Substitutions in a nanobody against a peptidyl-prolyl cis-trans isomerase

The target is a peptidyl-prolyl cis-trans isomerase, or one domain of it: MSQARSGNTVRIHYTGRLADGTVFDSSDGKAPLEFTLGESQVIPGFEEAVTGMEPGQESTVTIPSDRAYGAHKSELVFDVPRAQFPEDLDPQVGQQLQMTNGDQTAVVTVAEVQDGSVKLDANHPLAGKDLTFDIALVEVS

The binder is a nanobody that starts as: QLQLVESGGGLVQAGGSMRLSCAASRNFFFRVMGWHRQAPGKQRELVAKIEDKLHDYADSVKGRFTISRDNTKNTVYLQMNSLKVEDTAVYYCAAESLLGRYQYWGQGTQVTVSS

This is the structural model for those sequences.
């Protein structure tokens, strides 16, 4: 009867995992997550998974990357000459760095450090990753 | 149990530099990581944060502080240069999970800038 629909505020418990088993989020031991469906407060695939659930229902869903943080885009990977880095900066693989282009600022990740250049990746860290959630709907209002 | 552990604080003279580190106690992806500080008698304030494609700095630290993050180690850093006495505070690491509005806080580390 009280199925979750766009415009509803829902309370849920969940645990989120990556393919390698890494937990990236969980409400275990905490208050339920509360959000309003249809307001883009969570990723689209999560909203889709919760929509239509009833209080007390449990579900396990794998959200493909195109309904989560999107595909990893190779055009967002580029090389920057080492000379453009401050002499004091020693970039390390996995490090997020600020990159300023005019008035625009973006965060990039160091993907590779080469002899004369650094390969940077402007994708979201979860781009291209499928996300698996165990979801328990507590309340719809 | 997830814990955020700060390190690198201490005493430094004005004009000096200091680097703070904060590591998560287990393999956990955070959407947002950052630093807040609380000086004696003042409210806790955001210093810097890193999210997805954005970072943000308090106006009082722009150009002097740099936040960076190592996603493979769940570690966030704050490089503090040109330190001023008014930067004296307890610095807290903070993180926010992907879907959860749960914020995780460290215990804080004291930074004291002497003139």
């Amino acid at each position: 009867m009280s199925q979750a629909r766009s415009g509803n505020t829902v309370r849920i418990h969940y645990t989120g995992r990556l393919a390698d088993g890494t937990v990236f989020d969980s409400s275990d031991g905490k208050a339920p997550l509360e959000f309003t469906l249809g307001e883009s407060q969570v990723i689209p695939g999560f909203e889709e998974a919760v929509t239509g659930m009833e209080p007390g229902q449990e579900s396990t869903v794998t959200i493909p990357s195109d309904r989560a943080y999107g595909a990893h885009k190779s055009e967002l990977v580029f090389d920057v000459p080492r000379a453009q880095f401050p002499e004091d900066l020693d970039p390390q693989v996995g490090q997020q760095l600020q990159m300023t282009n005019g008035d625009q600022t973006a965060v990039v990740t160091v993907a590779e450090v080469q002899d004369g250049s650094v390969k940077l990746d402007a994708n979201h860290p979860l781009a291209g990753k499928d996300l698996t959630f165990d979801i328990a709907l507590v309340e719809v209002s | 149990q997830l814990q955020l552990v700060e390190s690198g604080g201490g005493l430094v003279q004005a004009g000096g530099s200091m680097r703070l580190s904060c590591a998560a106690s287990r393999n956990f992806f955070f959407r947002v990581m950052g630093w807040h500080r609380q000086a004696p008698g003042k409210q806790r304030e955001l210093v810097a944060k890193i999210e997805d494609k954005l970072h943000d700095y308090a106006d009082s630290v722009k150009g002097r502080f740099t936040i960076s993050r190592d996603n493979t180690k769940n570690t966030v850093y704050l490089q503090m240069n040109s330190l001023k006495v008014e930067d004296t505070a307890v610095y807290y690491c903070a993180a926010e999970s992907l879907l959860g509005r749960y914020q995780y806080w460290g215990q804080g580390t004291q930074v004291t800038v002497s003139s």

The site centres on the target's strand from Thr22 to Ser26 and a hydrophobic pocket lined by Tyr14, Val42, Phe46 and Phe133. The binder's CDR1 loop lies against the strand, and CDR3 reaches into the pocket. CDR2 and part of the framework meet a second surface, around the target's Gln96, Val107 and His124. Residues are numbered sequentially along each chain, with no antibody scheme.

All structures and binding effects here come from computation, not measurement. Each design is made from the best one so far, the parent sequence, and compared with it.

Now, when it comes to threonine in place of the binder's Leu54 and alanine in place of Tyr102, predicted binding gets worse. Leu54 only grazes the target's Val107, whereas Tyr102 rests against the target's Tyr14, Ser27, Lys30 and Ala31 and hydrogen-bonds to the backbone of Ala31 and Leu33. The variant has no reliable bound structure. Losing the tyrosine is the likelier cause, though this design cannot separate the two substitutions.

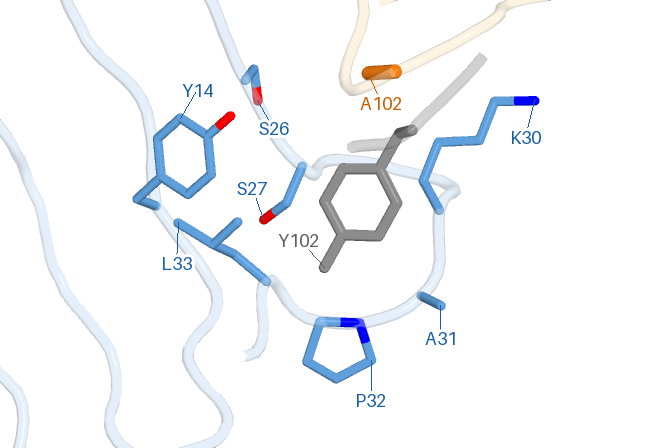
Alanine (orange) in place of Tyr102 (gray), with target residues including Tyr14, Lys30, Ala31 and Leu33 in blue. Here and below, any dashes link polar atoms that lie close in one sampled model; a bond that most other predictions lack is treated as absent in the text.

With arginine in place of Tyr104, predicted affinity is diminished versus the parent sequence. The tyrosine ring lies against the target's Lys30. Arginine would bring a positive charge beside that lysine, so repulsion is plausible, but the variant's placement is too uncertain to show it.

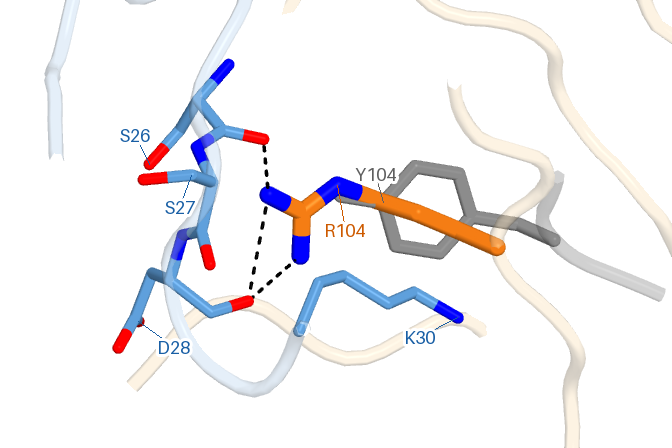
Arginine in place of Tyr104, near the target's Ser27, Asp28 and Lys30.

The binder is next modified with valine in place of Asp52, and its computed affinity falls. Asp52 sits against the target's His124, whose ring is a natural partner for a carboxylate. Valine's side chain offers neither charge nor hydrogen bonding, which may be why this design finds no dependable fit.

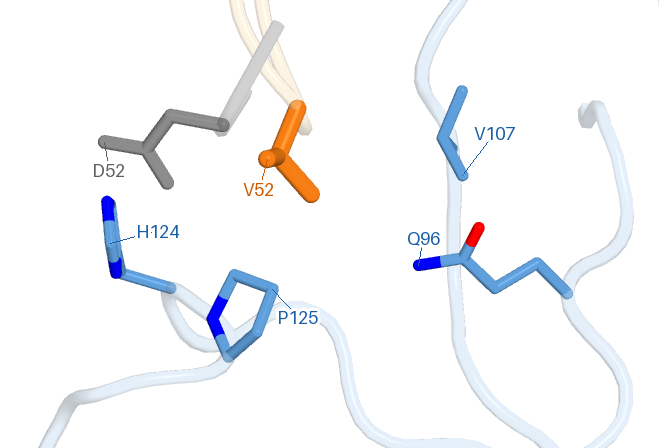
Valine in place of Asp52, near the target's Gln96, Val107 and His124.

Summed up in a word, the prediction for histidine in place of Ser97 with glutamate in place of Tyr102 is worse. The small Ser97 hydrogen-bonds to the target's Asp25, where histidine may be too bulky. Glutamate also removes the ring that meets the target's Tyr14 and Lys30. Either could be responsible, and the new contacts cannot be read with confidence.

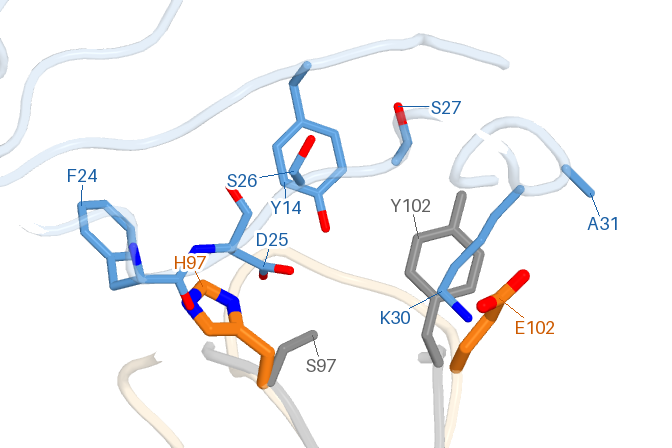
Histidine in place of Ser97 and glutamate in place of Tyr102, laid onto the parent's pose near the target's Tyr14, Asp25 and Lys30.

If you put isoleucine in place of Phe28 and threonine in place of Leu54, predicted binding goes down. Phe28 spreads across the target's Val23, Phe24 and Asp25, and the smaller isoleucine probably covers less of that strand. No trustworthy complex emerges, and threonine may share the blame. The starting design remains the parent sequence.

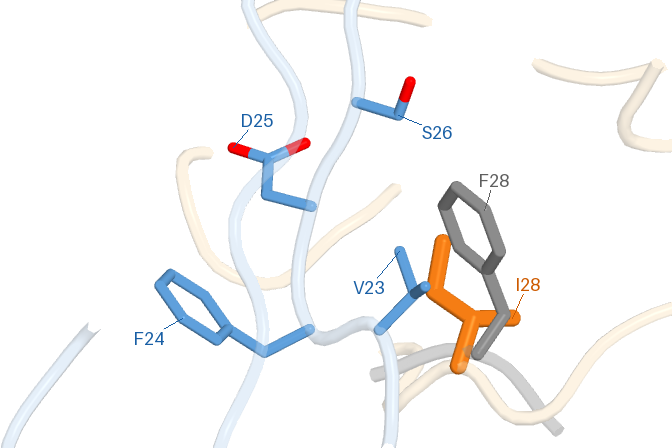
Isoleucine in place of Phe28, beside the target's Val23, Phe24 and Asp25.

Versus the parent sequence, the design with isoleucine in place of His55 is predicted to be much the stronger binder. Histidine contacts the target's Gln98, Thr105 and Val107, while isoleucine keeps only Gln98 and Val107. The binder's Leu98 also loses its backbone hydrogen bond to the target's Asp25 and its contact with Leu126, so the contacts alone do not explain the gain. A branched hydrocarbon may simply suit the nonpolar Val107 better than a polar ring does. Ile55 is carried forward.

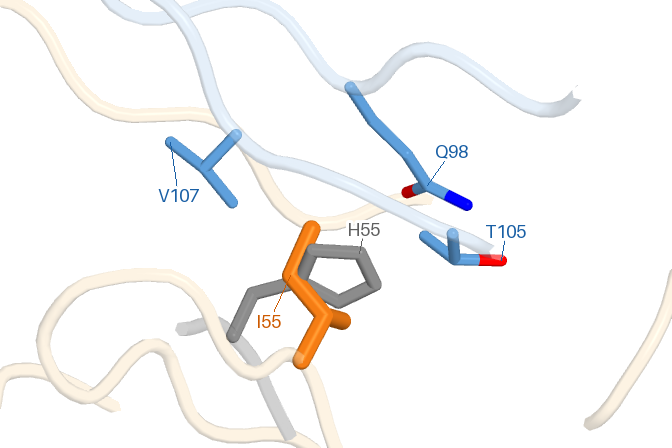
Isoleucine in place of His55, with the target's Gln98, Thr105 and Val107.

When it comes to isoleucine in place of Phe28 together with tyrosine in place of Leu98, modelled binding gets better. Leu98 meets the target's Phe24 and Tyr69. Tyrosine keeps these, reaches Asp25, His124 and Leu126, and restores the backbone hydrogen bond to Asp25. The binder's Asp52 and Lys53 also settle against the target's His124, Asp52 with a hydrogen bond.

Ile28, by contrast, touches only the target's Val23, where phenylalanine spans Val23 to Ser26. This suggests that the larger ring at position 98 outweighs a loss at 28, although neither substitution is tested alone here. Both enter the parent sequence.

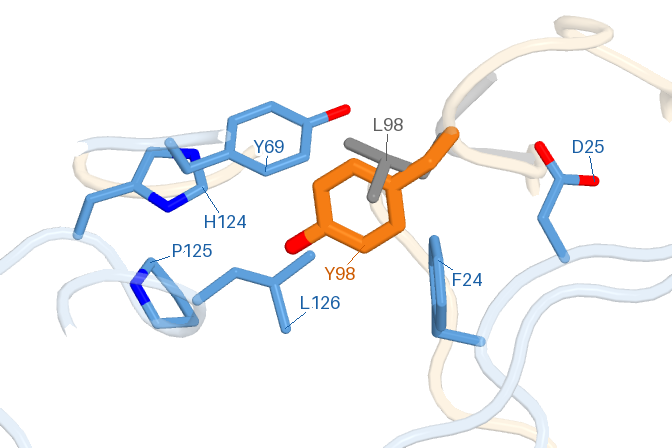
Tyrosine in place of Leu98, among the target's Phe24, Asp25, Tyr69, His124 and Leu126.

With phenylalanine in place of Leu54, predicted affinity stays about level with that of the parent sequence. Either side chain merely brushes the target's Val107, so extra hydrophobic surface seems to have little to lie against. Leucine stays.

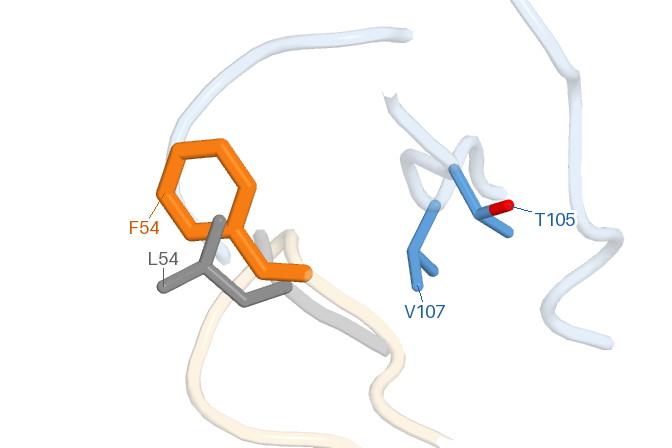
Phenylalanine in place of Leu54, near the target's Thr105 and Val107.

The binder is modified with asparagine in place of Lys53 and histidine in place of Ser97, and its expected affinity falls sharply. The long lysine lies along the target's Asn123 and His124, which asparagine may not reach, and Ser97 hydrogen-bonds to the target's Asp25. The variant cannot be placed reliably. Histidine at 97 again appears in a losing pair, which casts suspicion on it without isolating its effect.

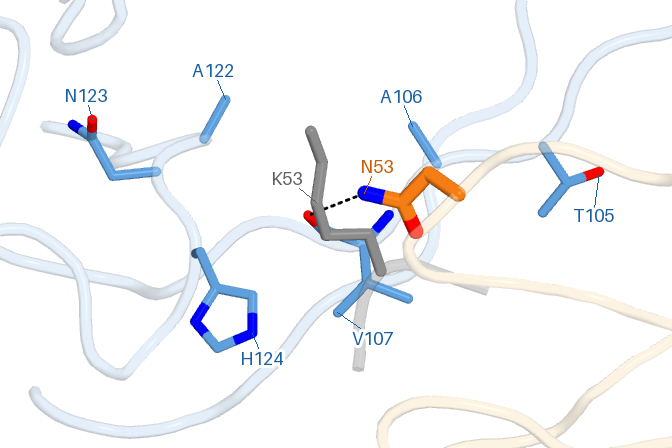
Asparagine in place of Lys53, near the target's Val107, Asn123 and His124.

In short, the prediction for asparagine in place of Tyr104 is far worse. The ring that meets the target's Lys30 is gone, and no convincing bound arrangement remains. Asparagine is neutral, so the repulsion suggested for arginine cannot explain both results. More likely, the lysine's long hydrocarbon stem favors a broad aromatic face, which neither replacement has.

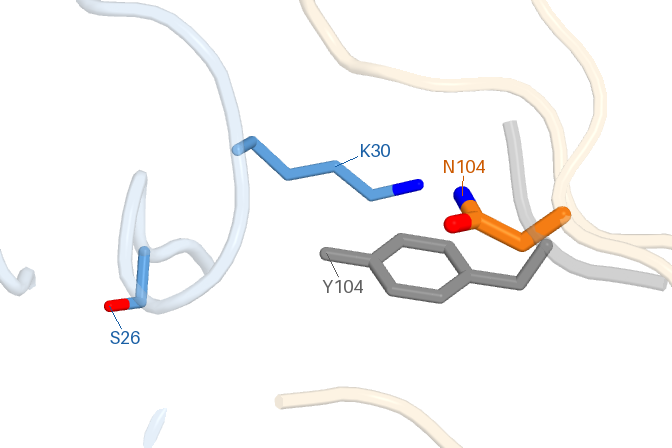
Asparagine in place of Tyr104, laid onto the parent's pose near the target's Ser26 and Lys30.

If you put serine in place of Tyr102, computed binding goes down steeply. In the parent, the ring contacts the target's Tyr14, Ser26, Ser27 and Lys30, and the hydroxyl bonds to the backbone of Ala31 and Leu33. Serine has a hydroxyl too, but presumably cannot deliver it that far or fill the space on the way. Its own contacts are uncertain.

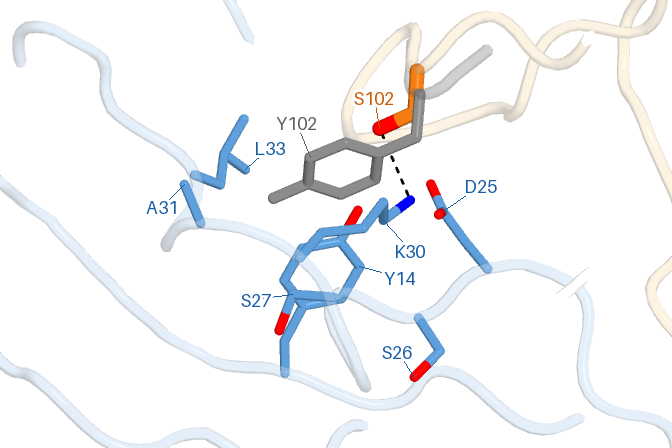
Serine in place of Tyr102, with the target's Tyr14, Ser26, Lys30, Ala31 and Leu33.

Versus the parent sequence, the design with glycine in place of Tyr102 is expected to be a far weaker binder. Glycine gives up the same packing and hydrogen bonds, may loosen the loop, and yields no well-defined complex. With serine, it shows that losing this tyrosine alone is enough to spoil the predicted fit.

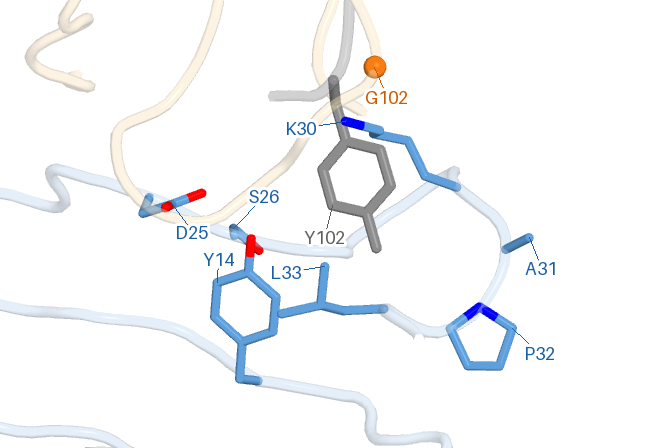
Glycine in place of Tyr102, with the target's Tyr14, Lys30, Ala31 and Leu33.

Now, as for serine in place of Asp52, predicted binding gets much worse. Asp52 both touches and hydrogen-bonds to the target's His124, while the serine variant has no settled position on the target. Since nonpolar valine and polar serine both lose ground, the site seems to favor the carboxylate's reach or charge.

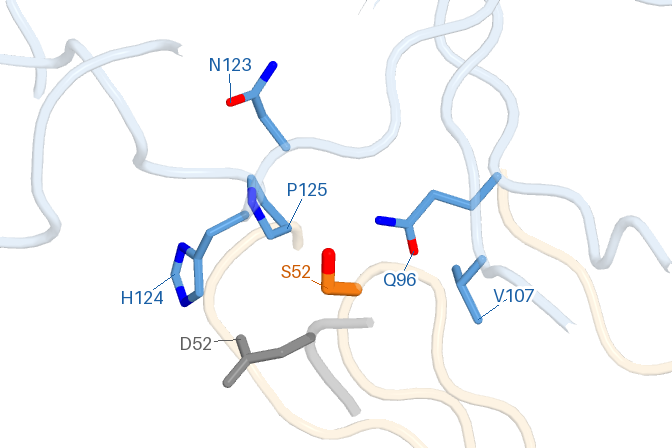
Serine in place of Asp52, laid onto the parent's pose near the target's Gln96, Val107 and His124.

With serine in place of Val32 and aspartate in place of Leu54, computed affinity is improved over the parent sequence. Position 32 makes no lasting contact with the target before or after, and aspartate skims the target's Val107 just as leucine does. Both swap a hydrophobic side chain for a polar one, but the contacts explain neither the gain nor which substitution supplies it. Both are kept.

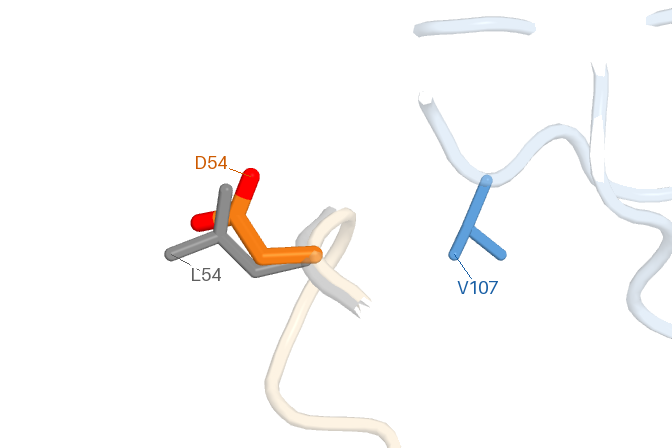
Aspartate in place of Leu54, beside the target's Val107.

The binder is then modified with phenylalanine in place of Ile28, and its predicted affinity rises. Isoleucine now touches the target's Val23 and Phe24, and the ring extends this to Asp25. The binder's Asn27 gains packing and a hydrogen bond with the target's Thr22, and Lys53 bonds to the backbone of the target's Ala122, although a salt bridge from the binder's Arg26 to the target's Asp28 is lost.

A flat ring appears to cover this strand better. That supports the inference that Tyr98 drives the earlier paired gain, and shows why a substitution accepted in a pair is worth retesting alone. Phe28 returns to the parent sequence.

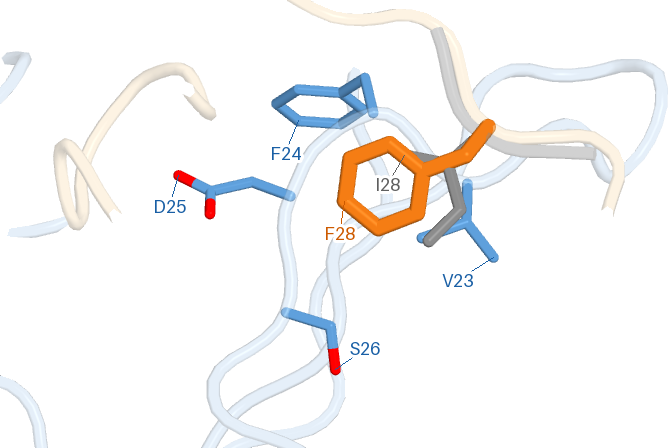
Phenylalanine in place of Ile28, along the target's Val23, Phe24 and Asp25.

Put briefly, the computed verdict on leucine in place of Gly100 is far worse. Glycine's backbone hydrogen-bonds to the target's Tyr14 and Asp25. Leucine keeps the Asp25 bond and presses against the target's Tyr14 and Leu33, but loses the bond to Tyr14. The binder's Leu99 also leaves the target's Val42, and Tyr102 loses its bonds to the target's Ala31 and Leu33. The added bulk seems to push the loop out of place.

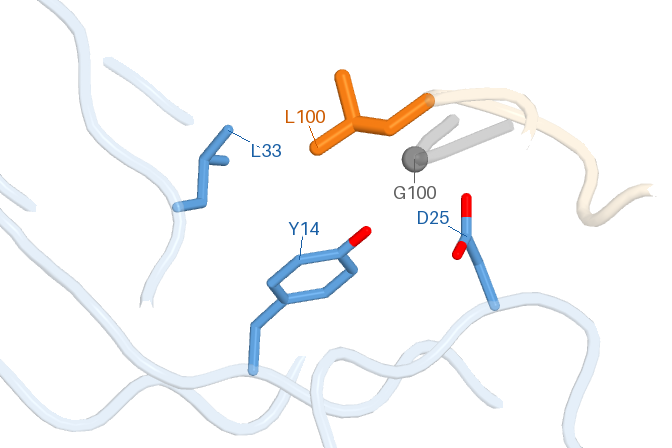
Leucine in place of Gly100, with the target's Tyr14, Asp25 and Leu33.

If you put arginine in place of Leu99, modelled binding goes down. Leucine nestles among the target's Val42, Ile43, Phe46 and Phe133, whereas arginine retains only Ile43 and the backbone bond to Asp25. A charged group probably suits this oily pocket poorly. Elsewhere, the binder's Phe29 and Lys53 lose their contacts with the target's Phe24 and Ala122 respectively, and Tyr98 trades its backbone bond to the target's Asp25 for one to Phe24. Leucine stays.

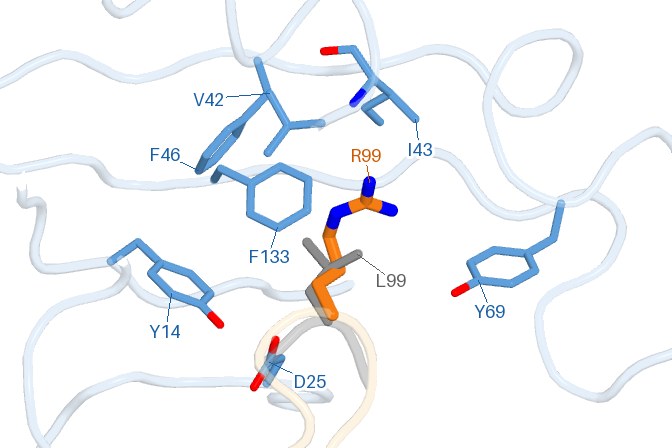
Arginine in place of Leu99, among the target's Val42, Ile43, Phe46 and Phe133.

The best design carries Ser32, Asp54, Ile55 and Tyr98, and is predicted to bind far better than the start, with a confidently modelled interface: QLQLVESGGGLVQAGGSMRLSCAASRNFFFRSMGWHRQAPGKQRELVAKIEDKDIDYADSVKGRFTISRDNTKNTVYLQMNSLKVEDTAVYYCAAESYLGRYQYWGQGTQVTVSS

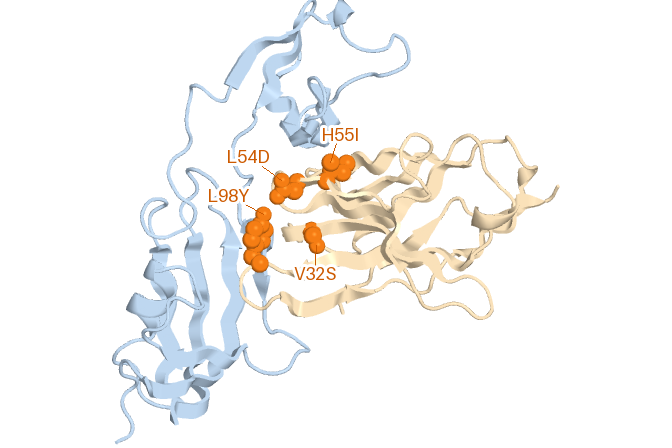
The whole final complex, with the target pale blue, the binder pale orange and the side chains that differ from the start as orange spheres.

Against this target, the predictions favor a closely fitted CDR3. That means tyrosine at binder position 98 against the target's Phe24, Tyr69 and His124, a hydrophobic leucine at 99 in the pocket, and glycine at 100, where the backbone bonds to the target's Tyr14 and Asp25. Tyrosines are preferred at 102, for both packing and hydrogen bonds, and at 104, against the target's Lys30. Ser97 is prudent to keep, though it changes only in pairs.

Outside that loop, they favor phenylalanine at binder position 28 along the target's strand, aspartate at 52 beside the target's His124, and isoleucine at 55 against its Val107. The evidence for the binder's Lys53, and for polar residues at 32 and 54, rests on paired substitutions, while its Asn27, Phe29 and framework contacts go untested. The predictions argue against charge in the hydrophobic pocket, bulk at position 100, and giving up the carboxylate at 52 or the rings at 28, 102 and 104.